# Editing an antibody Fv against Yarrowia arsenate reductase

The target was a glutathione/glutaredoxin arsenate reductase from the yeast Yarrowia, or possibly one domain of it.

Target sequence: MMTTAISPTTLRTWMDGAKRVCVVDVRDDDYNQGGHIRGAVNFPSANFTKSFEDLVETSASAEAVVFHCQFSQVRGPQCARYYESKIKALDSFKGQEVCVLSGGFNSWYDEFACTKYIER

Starting antibody Fv: VH: QVQLQQSGAELARPGASVKLSCKASGYTFTSYYINWVKQRTGQGLEWIGEIIISMDFAYYNEKFKGKATLTADKSSSTAYMQLSSLTSEDSAVYFCTRVLLDTSRNTYTLEYWGQGTLVTVSA VL: QAVVTQESALTTSPGETVTLTCRSSTGAVTIRHYPNWVQEKPDHLFTGLIGGTSTRVPGVPARFSGSLIGDKAALTITGAQTEDEAIYFCALVYSAEFVFGGGTKLTVL

Predicted complex (target, then binder):
């Protein structure tokens, strides 16, 4: 039930496999600096609570929801915690993994720069 | 030099409400979580709830829903807990504690604790 | 309703190694319970020691270590000191909520 950190390698493996993954980029004005993770949706942390219902609709079919910001030290973990707490009572979300990408977009870029795993 | 300074003891009558404060210093208030814990004399600790400061969002132990209300004031770096409809069962020492979620280590840690606020409910 | 169980009391001597344990009524304690250890000294002085099984809170002396032993969480004090006399609480996370054990009174004679 608690938020789990996953590595860039683990997330890449999930993205290439059959697992239904929703990647949530919570960056604000810093969104898309250096690109974003392929297929990620942007729900800026500054308005995250107001956008939550839209995210619930977007993430409804996902087996895992992976949150990140630039470094995944503050914004990513807090948004993930909020999300996890709000979906706790939702039966249709039972079993959904709530994760944070360790090291955020910075670590993703370090590993996957110049690959198909970054979009602009 | 992380400090959580709690407000002074409260003496209240049944049916009243009290609002306890927890002033944080020595760190970035919005980057952490505040949890509240109850300790009755001769009994263990009960977790009351958590507030995510940056989002002004609280969630609660089912036992304390309707009893406790958690809020925070970012400008004064102060967390609050209001206890309503007091009974003798609410007589206890109440603590705030700073919680760190460290995703690189997969930890969720009750790090630093306030000194506690004694609440006494008597007729 | 999960119950977290600890020894009610343990006695040790200065310089000795002592291990406190923390058991869950729901089964084996795992890293997903995020075991925490908290020290209470007289006049309600609470100090976090360990979170996430084995991670020390900054400033906590190295003699305190956390681990999983069998199906329990454990706090080990290697080379106990007289100032370690205190009550030690374990806390485990269930469904995003902390549940505390009853506490272990450690006496250092």

The site centred on a helical stretch bearing P77, Q78, R81, Y82, S85 and K88. Around it lay the loop from S72 to V74, the helical residues F48 and T49, the strand residue V100 and the target's N-terminus.

Antibody residues carry H: for the heavy chain or L: for the light chain, and target residues have no prefix. Numbering is sequential along each chain and follows no antibody scheme. All structures and binding effects here were computed, and only experiments could confirm them.

## Variant 1: H:T103V and L:R32V

In CDR-H3, H:T103 hydrogen-bonded to the S72 backbone and lay against P77 and V100, while L:R32 in CDR-L1 rested on T4. Changing both to valine was predicted to be tolerated, but brought no gain and was not kept.

H:V103 lost the hydrogen bond but touched A5 as well as P77 and V100, and L:V32 made no lasting contact. Valine resembles threonine in shape, so nonpolar packing may have offset the missing hydroxyl.

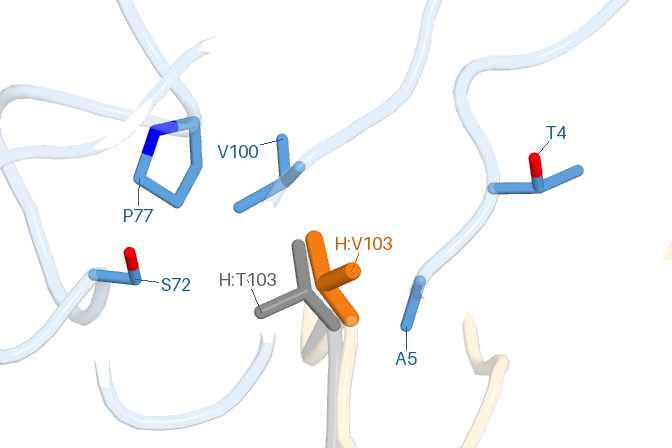
H:T103V, with the old side chain in gray, the new one in orange and target residues T4, A5, S72, P77 and V100 in blue. In every panel, a dashed line is a polar contact in that particular model; the discussion ignores those that don't recur across predictions.

## Variant 2: H:Y33F

The ring of H:Y33 in CDR-H1 sat against Q78 and R81. Phenylalanine, which lacks only the hydroxyl, was predicted to boost binding, and this became the best design so far.

H:F33 touched the same residues, so the contacts did not explain the gain. Possibly the hydroxyl had been shielded from water without a good hydrogen-bond partner.

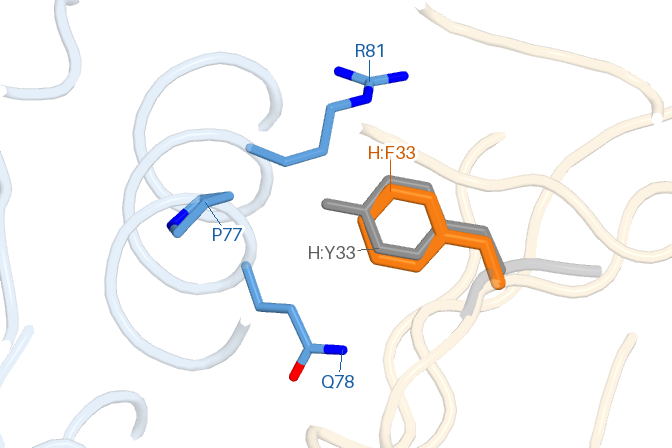
H:Y33F beside target residues P77, Q78 and R81.

## Variant 3: H:S104N and L:S95T

H:S104 in CDR-H3 only grazed S102, and L:S95 in CDR-L3 made a backbone hydrogen bond to K88. Substituting asparagine and threonine left predicted binding about the same, so both serines stayed.

H:N104 hydrogen-bonded to S102, whereas L:T95 leaned on K88 without the backbone bond. The gain and loss may have cancelled.

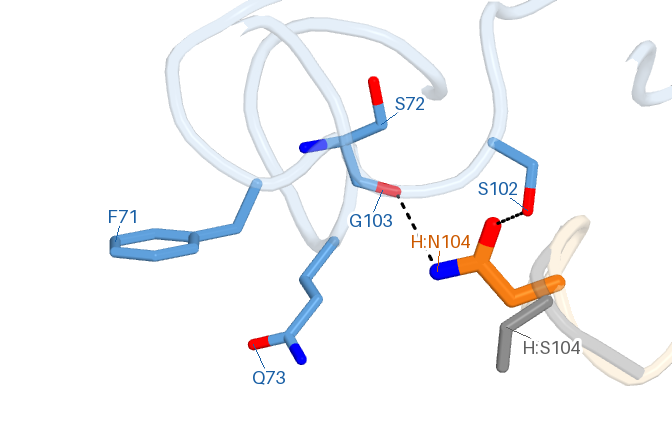
H:S104N with target residues S72, Q73 and S102.

## Variant 4: H:T30W and H:F57L

The backbone of H:T30 in CDR-H1 hydrogen-bonded to Q78, and H:F57 in CDR-H2 covered Y82, S85 and K86. Tryptophan and leucine in their places were predicted to be severely damaging and were discarded.

The complex could not be modelled reliably, leaving no new contacts to read. Tryptophan may have crowded its loop, or leucine may have covered the helix less well than a flat ring.

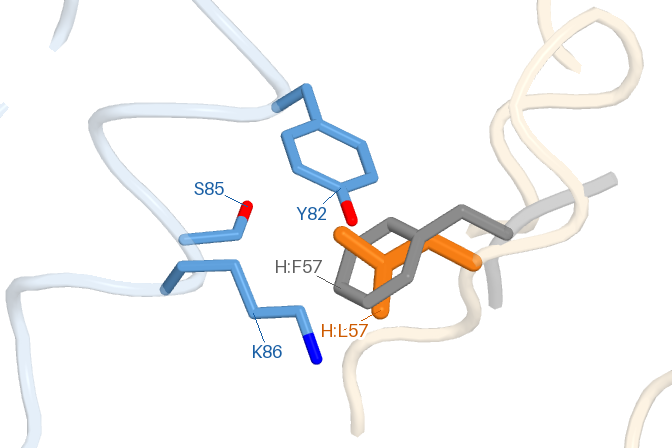
H:F57L with target residues Y82, S85 and K86.

## Variant 5: H:M55I and H:Y108Q

H:M55 in CDR-H2 nestled among F48, T49, Q78, C79 and Y82, while H:Y108 in CDR-H3 touched M2. With isoleucine and glutamine there, the variant underperformed the best design so far by a wide margin in silico and was dropped.

No dependable binding arrangement emerged. Branched isoleucine might not fit where flexible methionine did, and glutamine would offer M2 less nonpolar surface. Either edit could have been responsible.

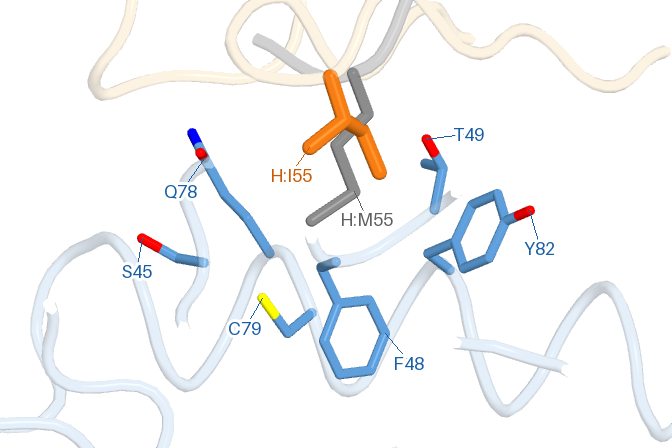
H:M55I among target residues F48, T49, Q78, C79 and Y82.

## Variant 6: H:S31D

H:S31 in CDR-H1 lay against V74. Aspartate was predicted to be tolerated without clear benefit, and serine was retained.

H:D31 still touched V74 and added a backbone hydrogen bond to Q78. That bond may have been worth little, or been offset by placing a charge beside a nonpolar residue.

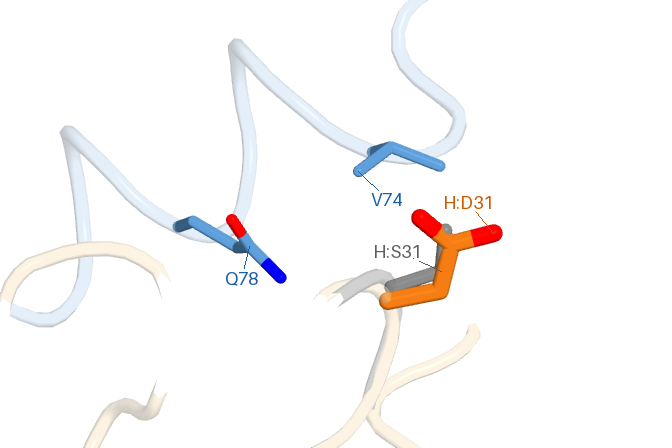
H:S31D near target residues V74 and Q78.

## Variant 7: H:L100H and H:L110P

Neither H:L100 nor H:L110, both in CDR-H3, touched the target consistently. Replacing them with histidine and proline was predicted to be advantageous, and both edits joined H:Y33F in the best design so far.

H:H100 just brushed Q73, and H:P110 made no lasting contact, so the contacts explained little. Proline restricts the backbone and may have steadied the loop, while histidine offered a polar group near Q73. Their contributions were not separated.

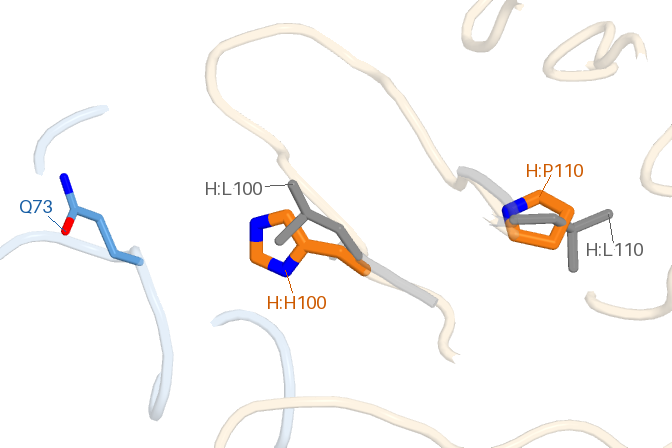
H:L100H and H:L110P with target residue Q73.

## Variant 8: H:I52L and L:S95K

H:I52 in CDR-H2 pressed against R81 and Y82, and L:S95 met K88 through both packing and a backbone hydrogen bond. The variant with leucine and lysine was predicted to bind worse and was set aside.

H:L52 kept the same partners and L:K95 kept the backbone bond, but packing on K88 at that position disappeared, as did the contact between H:S31 and V74. Leucine's different branching may have shifted the fit, or the new lysine may have been repelled by K88.

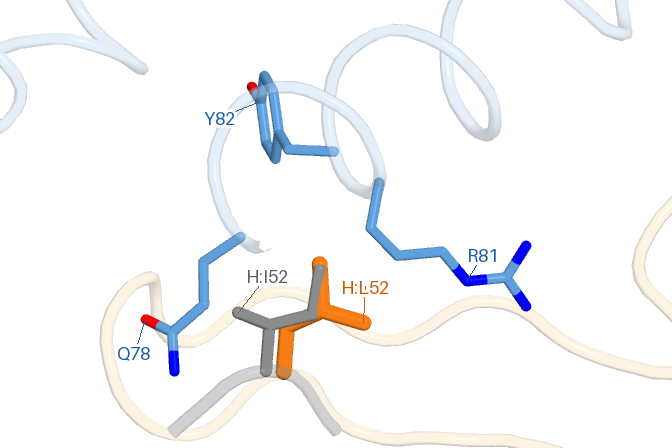
H:I52L beside target residues Q78, R81 and Y82.

## Variant 9: H:Y108R and L:V93G

H:Y108 and the CDR-L3 residue L:V93 both rested on M2. Exchanging them for arginine and glycine was predicted to diminish binding, so neither edit was kept.

H:R108 still reached M2 but brought its positive charge close to R81. L:G93 hardly met M2, and L:S95 lost its backbone bond to K88. Charge repulsion and thinner packing were both plausible causes.

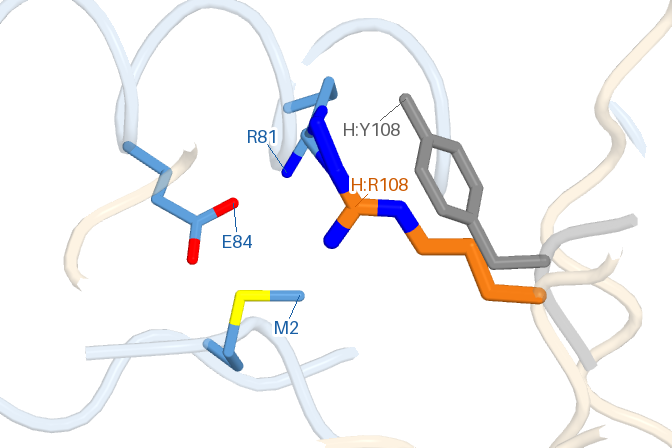
H:Y108R with target residues M2, R81 and E84.

## Variant 10: H:S31F and L:A96G

H:S31 touched V74, and L:A96 in CDR-L3 made a backbone hydrogen bond to R81. With phenylalanine and glycine, the variant outperformed the best design so far in silico and replaced it.

H:F31 lay on V74 and gained a backbone bond to Q78, while L:G96 kept the bond to R81. Aspartate at H:31 had made the same Q78 bond without benefit, so that bond alone seemed an unlikely explanation. A larger nonpolar surface against V74, glycine's backbone freedom, or both may have helped.

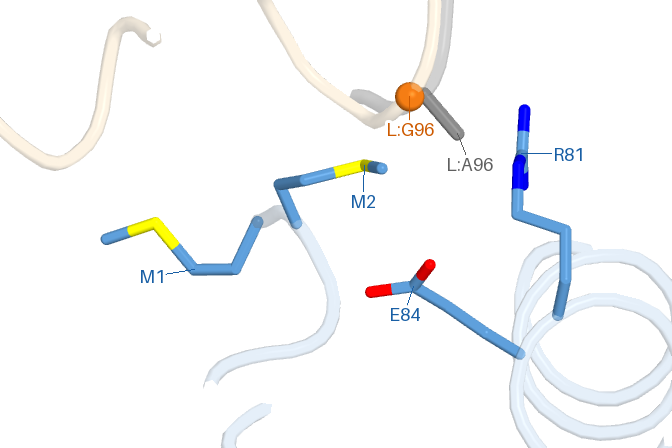
L:A96G near target residues M1, M2, R81 and E84.

## Variant 11: H:T103D

H:T103 now sat against A5 and V100 and still hydrogen-bonded to the S72 backbone. Aspartate was predicted to diminish binding sharply and was rejected.

H:D103 kept the packing but lost the hydrogen bond, and H:L101 lost contact with T3. Valine had also given up that bond in variant 1, which was tolerated, so the likelier cost was burying a charge among nonpolar side chains.

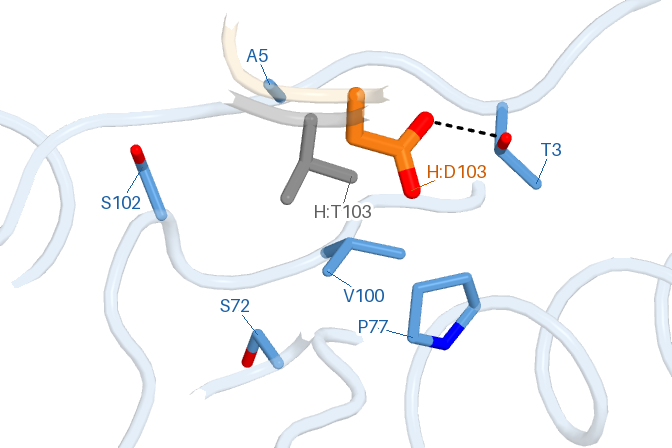
H:T103D with target residues T3, A5, S72, P77 and V100.

## Variant 12: H:F33Y and H:S104A

H:F33 lay against Q78 and R81, while H:S104 skimmed Q73 and S102. Restoring tyrosine and introducing alanine was predicted to be damaging, and the pair was not adopted.

H:Y33 touched R81 but not Q78, H:A104 only grazed S102, and H:F31 lost its backbone bond to Q78. This agreed with the preference for phenylalanine in variant 2, although the alanine may have contributed.

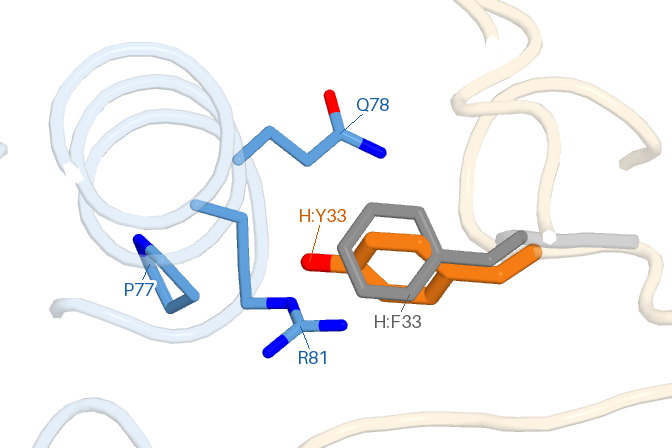
H:F33Y beside target residues P77, Q78 and R81.

## Variant 13: L:V93F and L:S95D

L:V93 contacted M2, and L:S95 made its backbone bond to K88. The variant carrying phenylalanine and aspartate underperformed in silico, leaving the best design so far unchanged.

L:F93 stayed on M2. L:D95 kept the K88 bond, packed against that lysine and hydrogen-bonded to the M1 backbone. Elsewhere, H:T103 traded A5 for P77, and H:L101 lost T3. The added contacts did not explain the result, though the larger ring may have nudged the target's N-terminus away from CDR-H3.

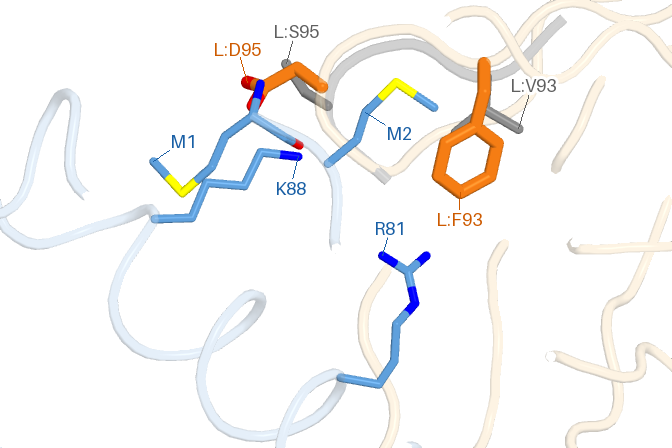
L:S95D and L:V93F with target residues M1, M2, R81 and K88.

## Variant 14: H:F57L and H:Y108R

H:F57 spanned Y82, S85 and K86, and H:Y108 rested on M2. With leucine and arginine, the antibody was predicted to bind far worse, and the edits were discarded.

No trustworthy model of the complex resulted. Both variants containing H:F57L ended this way, whereas H:Y108R had allowed a defined interface in variant 9. Suspicion therefore fell on losing the H:F57 ring, although that edit was never tried alone.

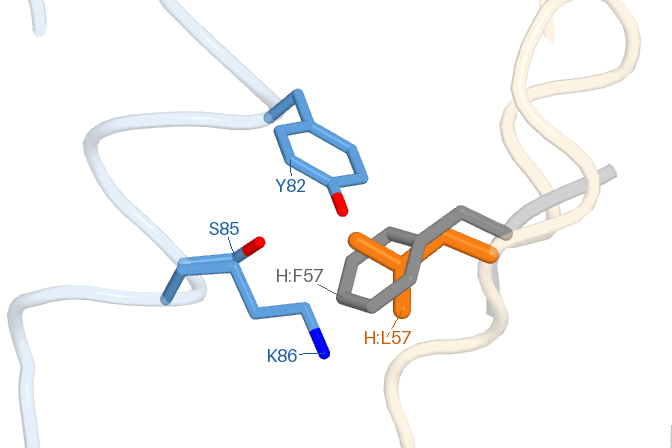
H:F57L near target residues Y82, S85 and K86.

## The resulting design

The overall best was variant 10, carrying H:S31F, H:Y33F, H:L100H, H:L110P and L:A96G. It was predicted to bind far better than the starting antibody. Its interface was modelled with confidence and included a hydrogen bond from H:H100 to the Q73 backbone.

Final sequence: VH: QVQLQQSGAELARPGASVKLSCKASGYTFTFYFINWVKQRTGQGLEWIGEIIISMDFAYYNEKFKGKATLTADKSSSTAYMQLSSLTSEDSAVYFCTRVHLDTSRNTYTPEYWGQGTLVTVSA VL: QAVVTQESALTTSPGETVTLTCRSSTGAVTIRHYPNWVQEKPDHLFTGLIGGTSTRVPGVPARFSGSLIGDKAALTITGAQTEDEAIYFCALVYSGEFVFGGGTKLTVL

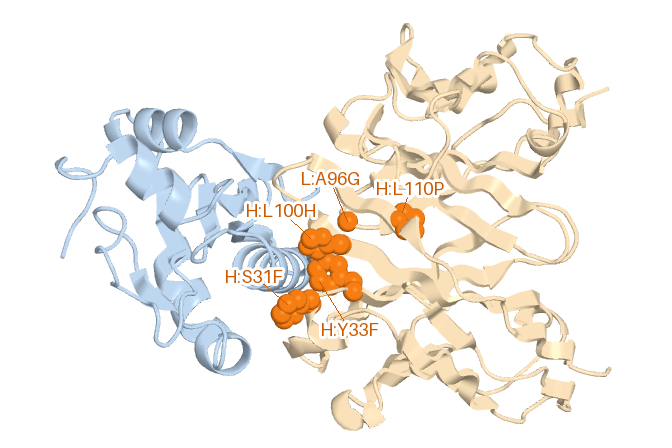
The whole final complex, with the target in pale blue, the antibody in pale orange and side chains that differ from the start as orange spheres.

## What this target wants from a binder

The predictions favored nonpolar cover over the helix from Q78 to K86, supplied by H:F33, H:I52, H:M55 and H:F57. Among these, only the preference for phenylalanine over tyrosine at H:33 was isolated. Acidic H:E50 and L:E97 formed salt bridges with R81 and K88, and H:S54 hydrogen-bonded to Q78, though none of these was edited.

Around the helix, the predictions favored aromatic H:Y108 and medium-sized L:V93 against M2, and a small uncharged residue at H:103 beside A5 and V100. H:F31 with L:G96, and H:H100 with H:P110, were favored as pairs.

The clearest thing to avoid was aspartate at H:103. Paired edits also argued, less directly, against positive charge near R81 or K88 and against reshaping the nonpolar side chains of CDR-H2. An extra hydrogen bond was not in itself a sign of better predicted binding.